# Designing a minibinder against signal peptidase I

The target is signal peptidase I from Actinomycetota, possibly a single domain of it. Its site consists mostly of loops, with contributions from strands and a helix.

Target sequence: MNNQSKHFGNANKEGLDHRGWIVGHFMEQDDVRHSNEVEIKWGAHPAGDKRASWVDEEYRTTVLLLIQGKFHINLDSESYVLENEGDYVMWGQGVSHSWRAELDSTVITVRWPSIS

Starting minibinder, 93 residues: NDWSEFFKKLSSKFLSELEKVYDKAKNKVLIAKKKGKKISDKELDKLENAVDKILARFVKEYGSQLSEKQKFFIFNMADEYIDLIEELVRKSR

Folding the sequences together gives this model.
């Protein structure tokens, strides 16, 4: 059995593997990073990066947390600016969202469930 | 710089290819709806894999010419289209 019970890595260096995702259903079944319960993304966003369009029927619950930078998030009719380390937002099913990076920004996204 | 003419042309070409996959997904949903059928998980996987294949090809061909920031910009664009395709298929079910 290929027991990958531990993993050490760097999300910036591993970026190509899963577009910044480091935990989720898309990992090999025997990889400790595999999960159907949660997916986690290291989001490295250059200044000017933005979502092309709103997502308006998200079925997952999402937490987005700022590591550094200045990141704008719109949830329905509300707008939030994440600009202090540790600033975060959370939204559930049915909340439309969009975002943009004002400065080079790093955010962690945690959302669930993680299903194919 | 991160927004060189080279990268602007590259990202535009990349976006165009992603939009073709999204257009294909829209057409598949339309055809399935006319037949009273739903897009299978296998068909969704194929659409998402098409995005991944486009990304992999661009990184293979141009990756040595791209900064880390430029690579992440392209990763994020692909990830966005994966989300858009998933949303489109899920809404059709």

On the target, the site combines basic residues (R19, K41, R51, R60, R111), acidic ones such as D49 and D56, and nonpolar or aromatic surfaces at L16, P46, V55, Y59 and I115. The starting binder meets it mainly through helix 3, with support from helix 2.

All structures and effects on binding here are computed, and none has been tested by experiment. Each variant is compared with the parent sequence, meaning the best design so far.

## 1. F72L

What happens when leucine replaces the binder's F72 in helix 3?

Predicted binding is about the same, and the parent sequence stays. Leucine keeps the ring's contacts with target N12, G15 and A44 and adds W42. The pose shifts, trading contacts elsewhere: binder K71 reaches target L16, for example, while binder K69 loses its salt bridge to target D104. An aromatic ring seems optional here.

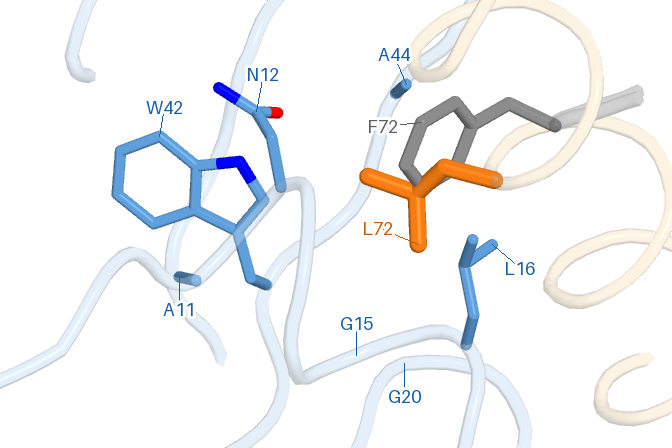
F72L near target N12, G15, W42 and A44, with the old side chain gray, the new one orange and target residues blue. Each close-up shows one of several predicted models, with close polar atoms joined by dashes; the text counts only contacts that most of the models share.

## 2. N1S

Does serine in place of the binder's first residue make a difference?

N1S scores level with the parent sequence and is not kept. Neither residue makes lasting contact with the target from this terminal loop.

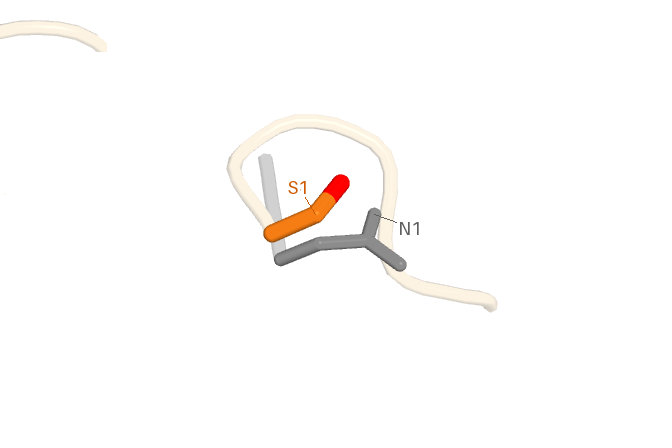
N1S, with no target residue close enough to be drawn.

## 3. L84F

How does a larger side chain fare at binder position 84 in helix 3?

L84F leaves predicted binding essentially unchanged and is set aside. Leucine only grazes target S53, and phenylalanine brushes R51, S53, W54 and V55 without settling against them. Meanwhile, binder V59 and F75 lose touch with target L16 and G15, respectively.

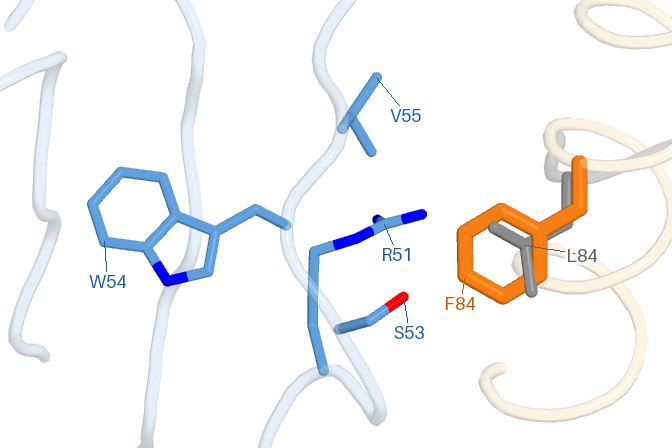
L84F beside target R51, S53, W54 and V55.

## 4. R90H

What follows when histidine replaces the binder's R90, late in helix 3?

The modelled interface improves, and R90H enters the parent sequence. Arginine lies against target Y59 and hydrogen-bonds to the backbone of E57. Histidine gives up that bond but forms one with Y59, while resting against both Y59 and I115. Its compact polar ring may suit this surface well enough to outweigh losses elsewhere, including the hydrogen bond from binder N76 to target K41.

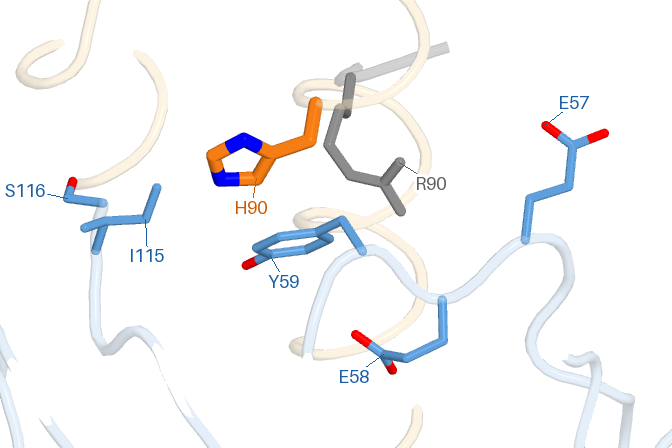
R90H with target E57, Y59 and I115.

## 5. D79V

What is the effect of exchanging the binder's D79, midway along helix 3, for valine?

The variant is predicted to bind far worse and is discarded. Aspartate forms salt bridges with target R19 and K41 and a hydrogen bond with W21. Valine can supply neither kind of interaction, which probably explains the loss, although the variant cannot be placed reliably enough to read its contacts.

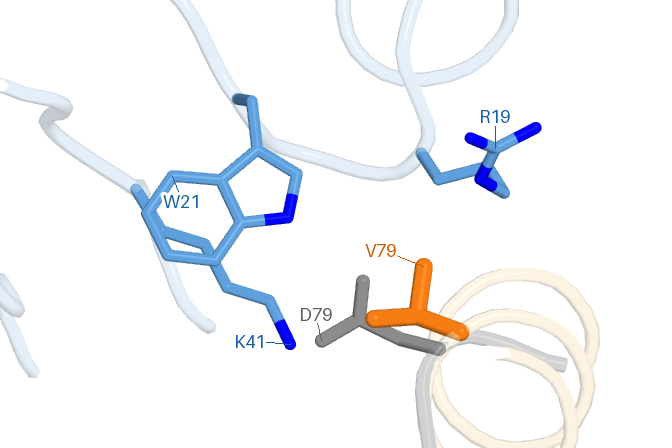
D79V with target R19, W21 and K41.

## 6. E87A

How does the design respond when E87 in binder helix 3 is trimmed to alanine?

Predicted binding is stronger, so E87A is carried forward. Glutamate sits against target V55 and D56, whereas alanine only skims V55, D56 and Y59. Binder L84 also comes to rest on target V55. A plausible reason for the gain is that a negative charge disappears from beside the target's acidic D56–E58 loop.

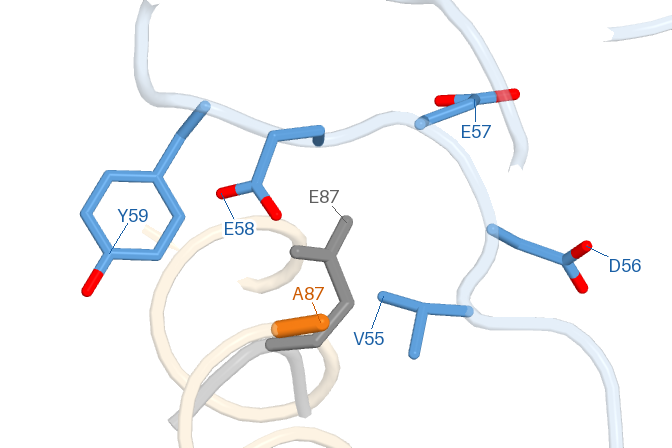
E87A beside the target loop from V55 to Y59.

## 7. E86D

Does the length of the acid at binder position 86 matter?

E86D scores about the same as the parent sequence, which stays. The shorter side chain keeps the salt bridge from helix 3 to target R60 and also meets Y59, forming a hydrogen bond. The retained charge pair may matter more than the added contact.

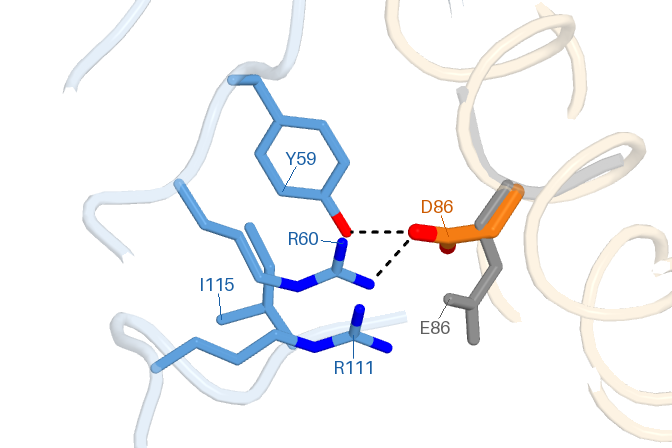
E86D with target Y59, R60, R111 and I115.

## 8. L55Y

What does tyrosine do in place of L55 in binder helix 2?

The modelled interface deteriorates sharply, and leucine stays. Leucine leans on target R19, while tyrosine finds no stable partner. Binder L44 and K91 also lose target S116 and E57, respectively, although binder F75 gains target R19 and binder E80 pairs with target R51. The larger ring may not fit where leucine does.

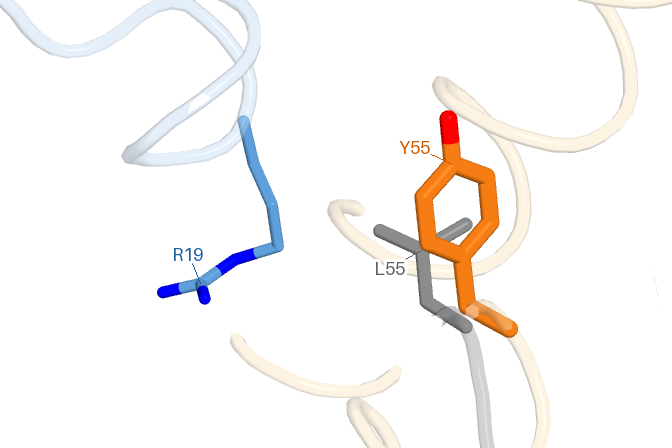
L55Y beside target R19.

## 9. L44I

How does isoleucine compare with its isomer, leucine, at binder position 44?

L44I is predicted to impair binding and is dropped. Leucine reaches from helix 2 to target S116, and isoleucine holds no such contact. Branching nearer the backbone may alter the side chain's reach or suit the helix less well.

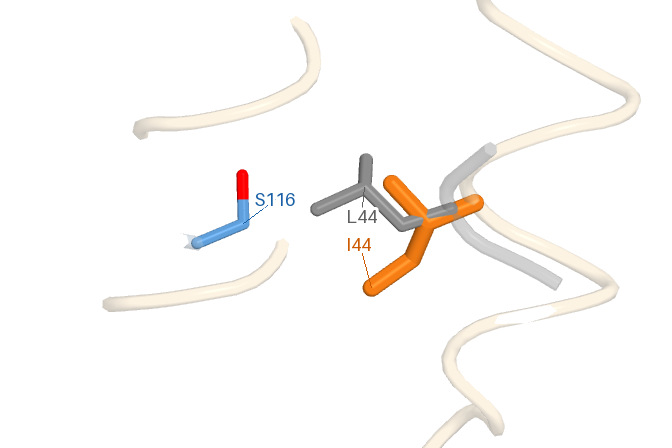
L44I beside target S116.

## 10. E80D and R93L

What comes of pairing E80D in binder helix 3 with R93L at the binder's end?

Predicted binding hardly moves, and neither change is kept. Glutamate at 80 touches target R51 and W99 and hydrogen-bonds to the A52 backbone, but lies near the like-charged D49. Aspartate keeps the hydrogen bond and forms a salt bridge with R51. Leucine at 93 loses arginine's hydrogen bond to the target's S116 backbone, and binder L44 loses S116 too. The effects could cancel, or both could be small.

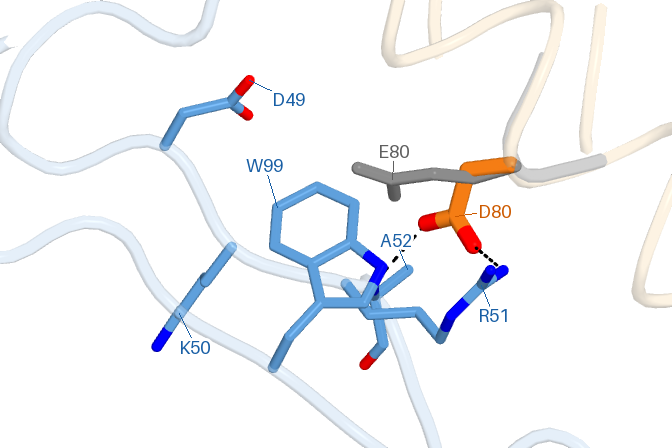
E80D with target D49, R51, A52 and W99.

## 11. K69M and R93E

How does the binder fare with both K69M, in helix 3, and R93E?

This variant scores far below the parent sequence and is discarded. Methionine keeps lysine's contact with target P46 and adds H45, but loses the salt bridge to D104. Glutamate at 93 loses the bond to the target's S116 backbone. Both changes make the binder more negative, which may be unfavorable near acidic parts of the target, but neither can be assigned the loss alone.

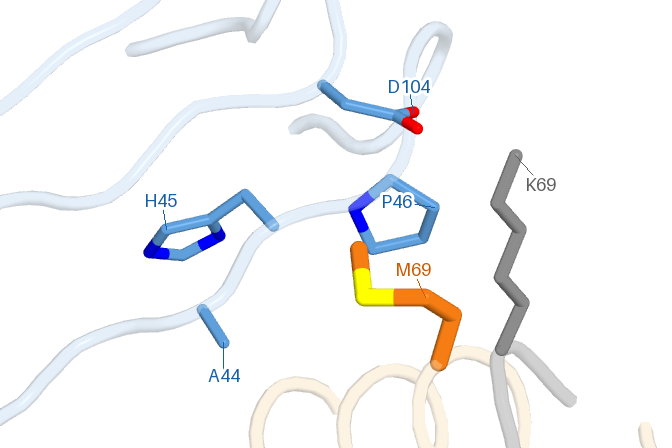
K69M with target H45, P46 and D104.

## 12. E80Q and R93T

What if binder positions 80 and 93 both become neutral and polar?

With E80Q and R93T, predicted binding is weaker, so the parent sequence stands. Glutamine preserves the contacts with target R51, A52 and W99 and adds a hydrogen bond to the K50 backbone. Threonine lets go of target S116, and binder F73 loses target P46. The extra hydrogen bond evidently does not ensure a gain, and the two changes cannot be judged separately.

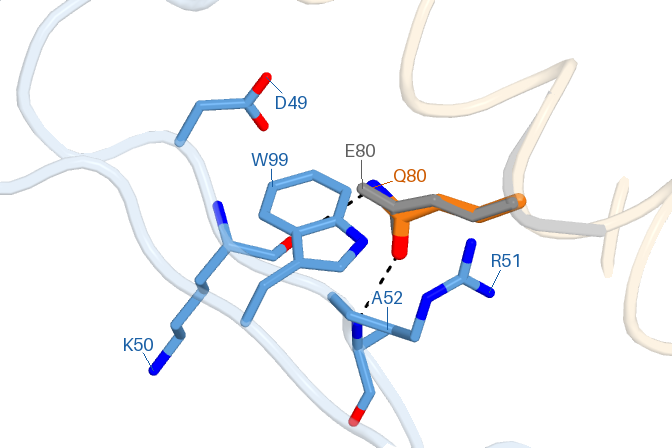
E80Q with target K50, R51, A52 and W99.

## 13. E80I

How does a hydrophobic side chain behave at binder position 80?

E80I is predicted to bind much worse and is dropped. Isoleucine still touches target R51 but loses W99 and the hydrogen bond to A52, while binder L84 slips off target V55. A branched nonpolar group probably sits poorly among these charged side chains and backbone polar groups.

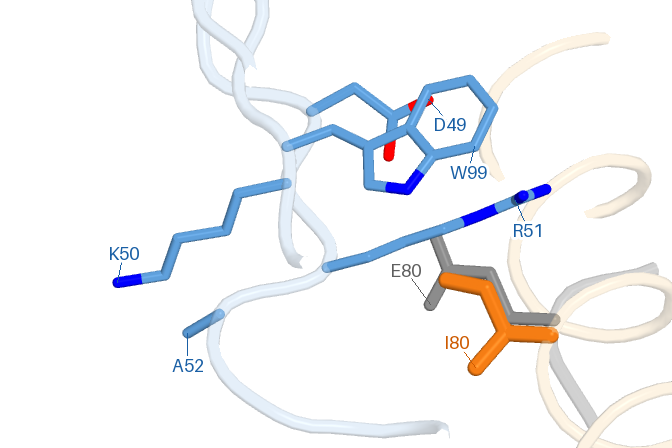
E80I with target D49, R51, A52 and W99.

## 14. H90Y

What happens when the ring at binder position 90 becomes tyrosine?

H90Y scores below the parent sequence, so histidine remains. Tyrosine still lies against target Y59 but lacks histidine's hydrogen bond to it and the contact with I115. Farther away, binder F72 and F73 both lose target P46. Ring size and hydrogen-bond geometry appear to count for more than aromatic character alone.

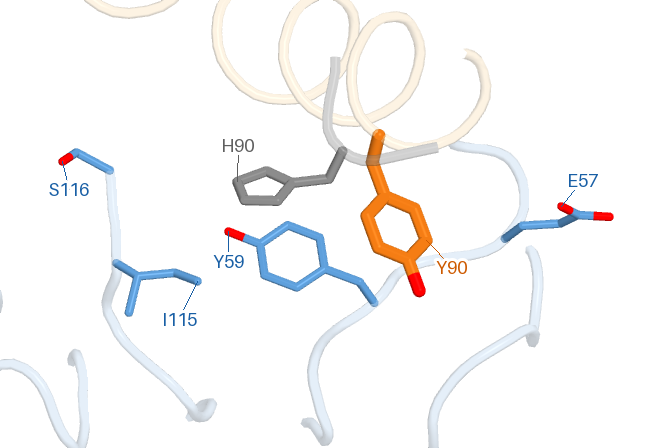
H90Y with target E57, Y59, I115 and S116.

## 15. E80N

What does asparagine do in place of the binder's E80?

Predicted binding is about equal, and glutamate stays. Asparagine retains only the contact with target R51, just as isoleucine does, so their direct contacts do not explain their different outcomes. The comparison suggests that polarity matters here, while neither the negative charge nor the bond to target A52 is essential.

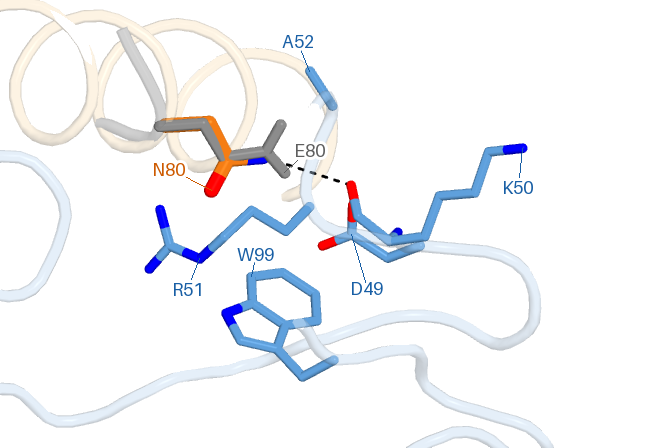
E80N with target D49, R51, A52 and W99.

## 16. A87L

How does the design respond when the binder's A87 grows to leucine?

A87L is predicted to improve binding and joins the parent sequence. Where alanine hardly reaches the target loop, leucine nestles against V55, E58 and Y59, although binder L84 gives up its contact with target V55. Leucine seems to fill the space without restoring glutamate's negative charge.

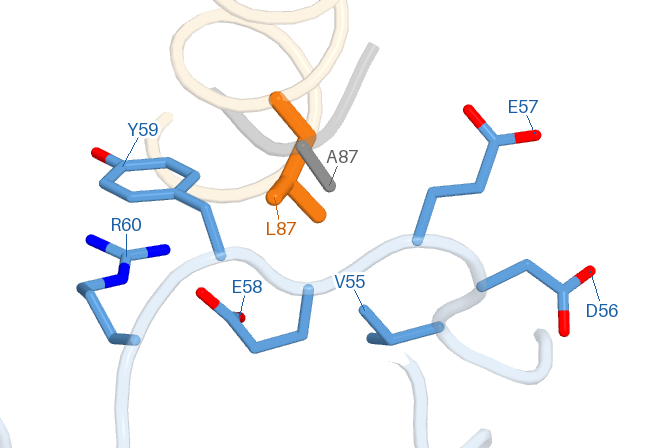
A87L with target V55, D56, E58 and Y59.

## 17. D45T and F75I

What results from combining D45T in binder helix 2 with F75I in helix 3?

The variant scores above the parent sequence, and both changes are kept. Aspartate at 45 only brushes target S116, and threonine has no regular partner. At 75, phenylalanine touches target G15 and L16, whereas isoleucine touches L16 and R19. Binder L44 also gains target I115. Better packing, removal of a charge, or both could be responsible.

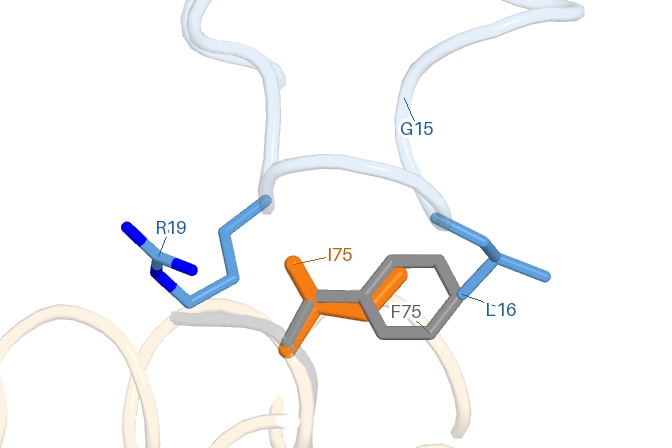
F75I with target G15, L16 and R19.

## What the target wants from a binder

The last variant is the best overall. It carries D45T, F75I, E87L and R90H, has a confidently modelled interface, and is predicted to bind far better than the start.

Final sequence: NDWSEFFKKLSSKFLSELEKVYDKAKNKVLIAKKKGKKISDKELTKLENAVDKILARFVKEYGSQLSEKQKFFIINMADEYIDLIELLVHKSR

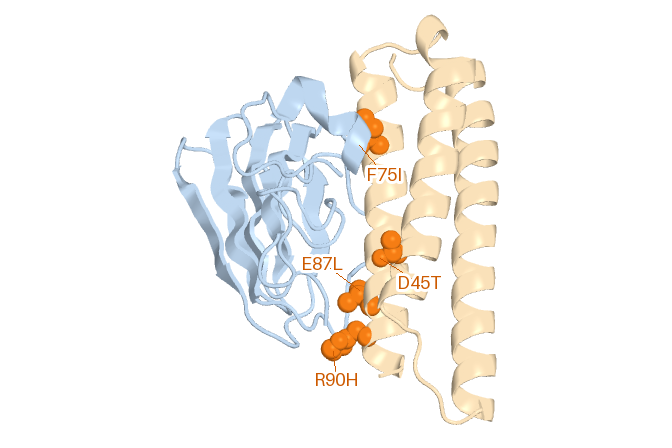
The final complex, with the target pale blue, the binder pale orange and side chains that differ from the start as orange spheres.

The predictions favor an acidic middle on binder helix 3, facing the target's basic residues. Binder D79 pairs with target R19 and K41, while binder D83 and E86 engage target R60 and R111. Either acid serves at 86. Binder N76 adds hydrogen bonds to target A44, H45 and D49, though its importance, like that of binder D83, is untested. Position 80 appears to need polarity, with asparagine serving as well as glutamate.

Around this center, the predictions favor moderately sized side chains: leucine at 87 and histidine at 90 against target Y59, leucine at 55 against target R19, and leucine at 44 near target I115. Isoleucine at 75 is supported only together with threonine at 45, and position 72 accepts phenylalanine or leucine.

The changes to avoid, by these predictions, are valine at 79, isoleucine at 80 or 44, tyrosine at 55 or 90, and the pairs K69M with R93E and E80Q with R93T. Binder position 87, beside the target's acidic loop, is best kept free of negative charge.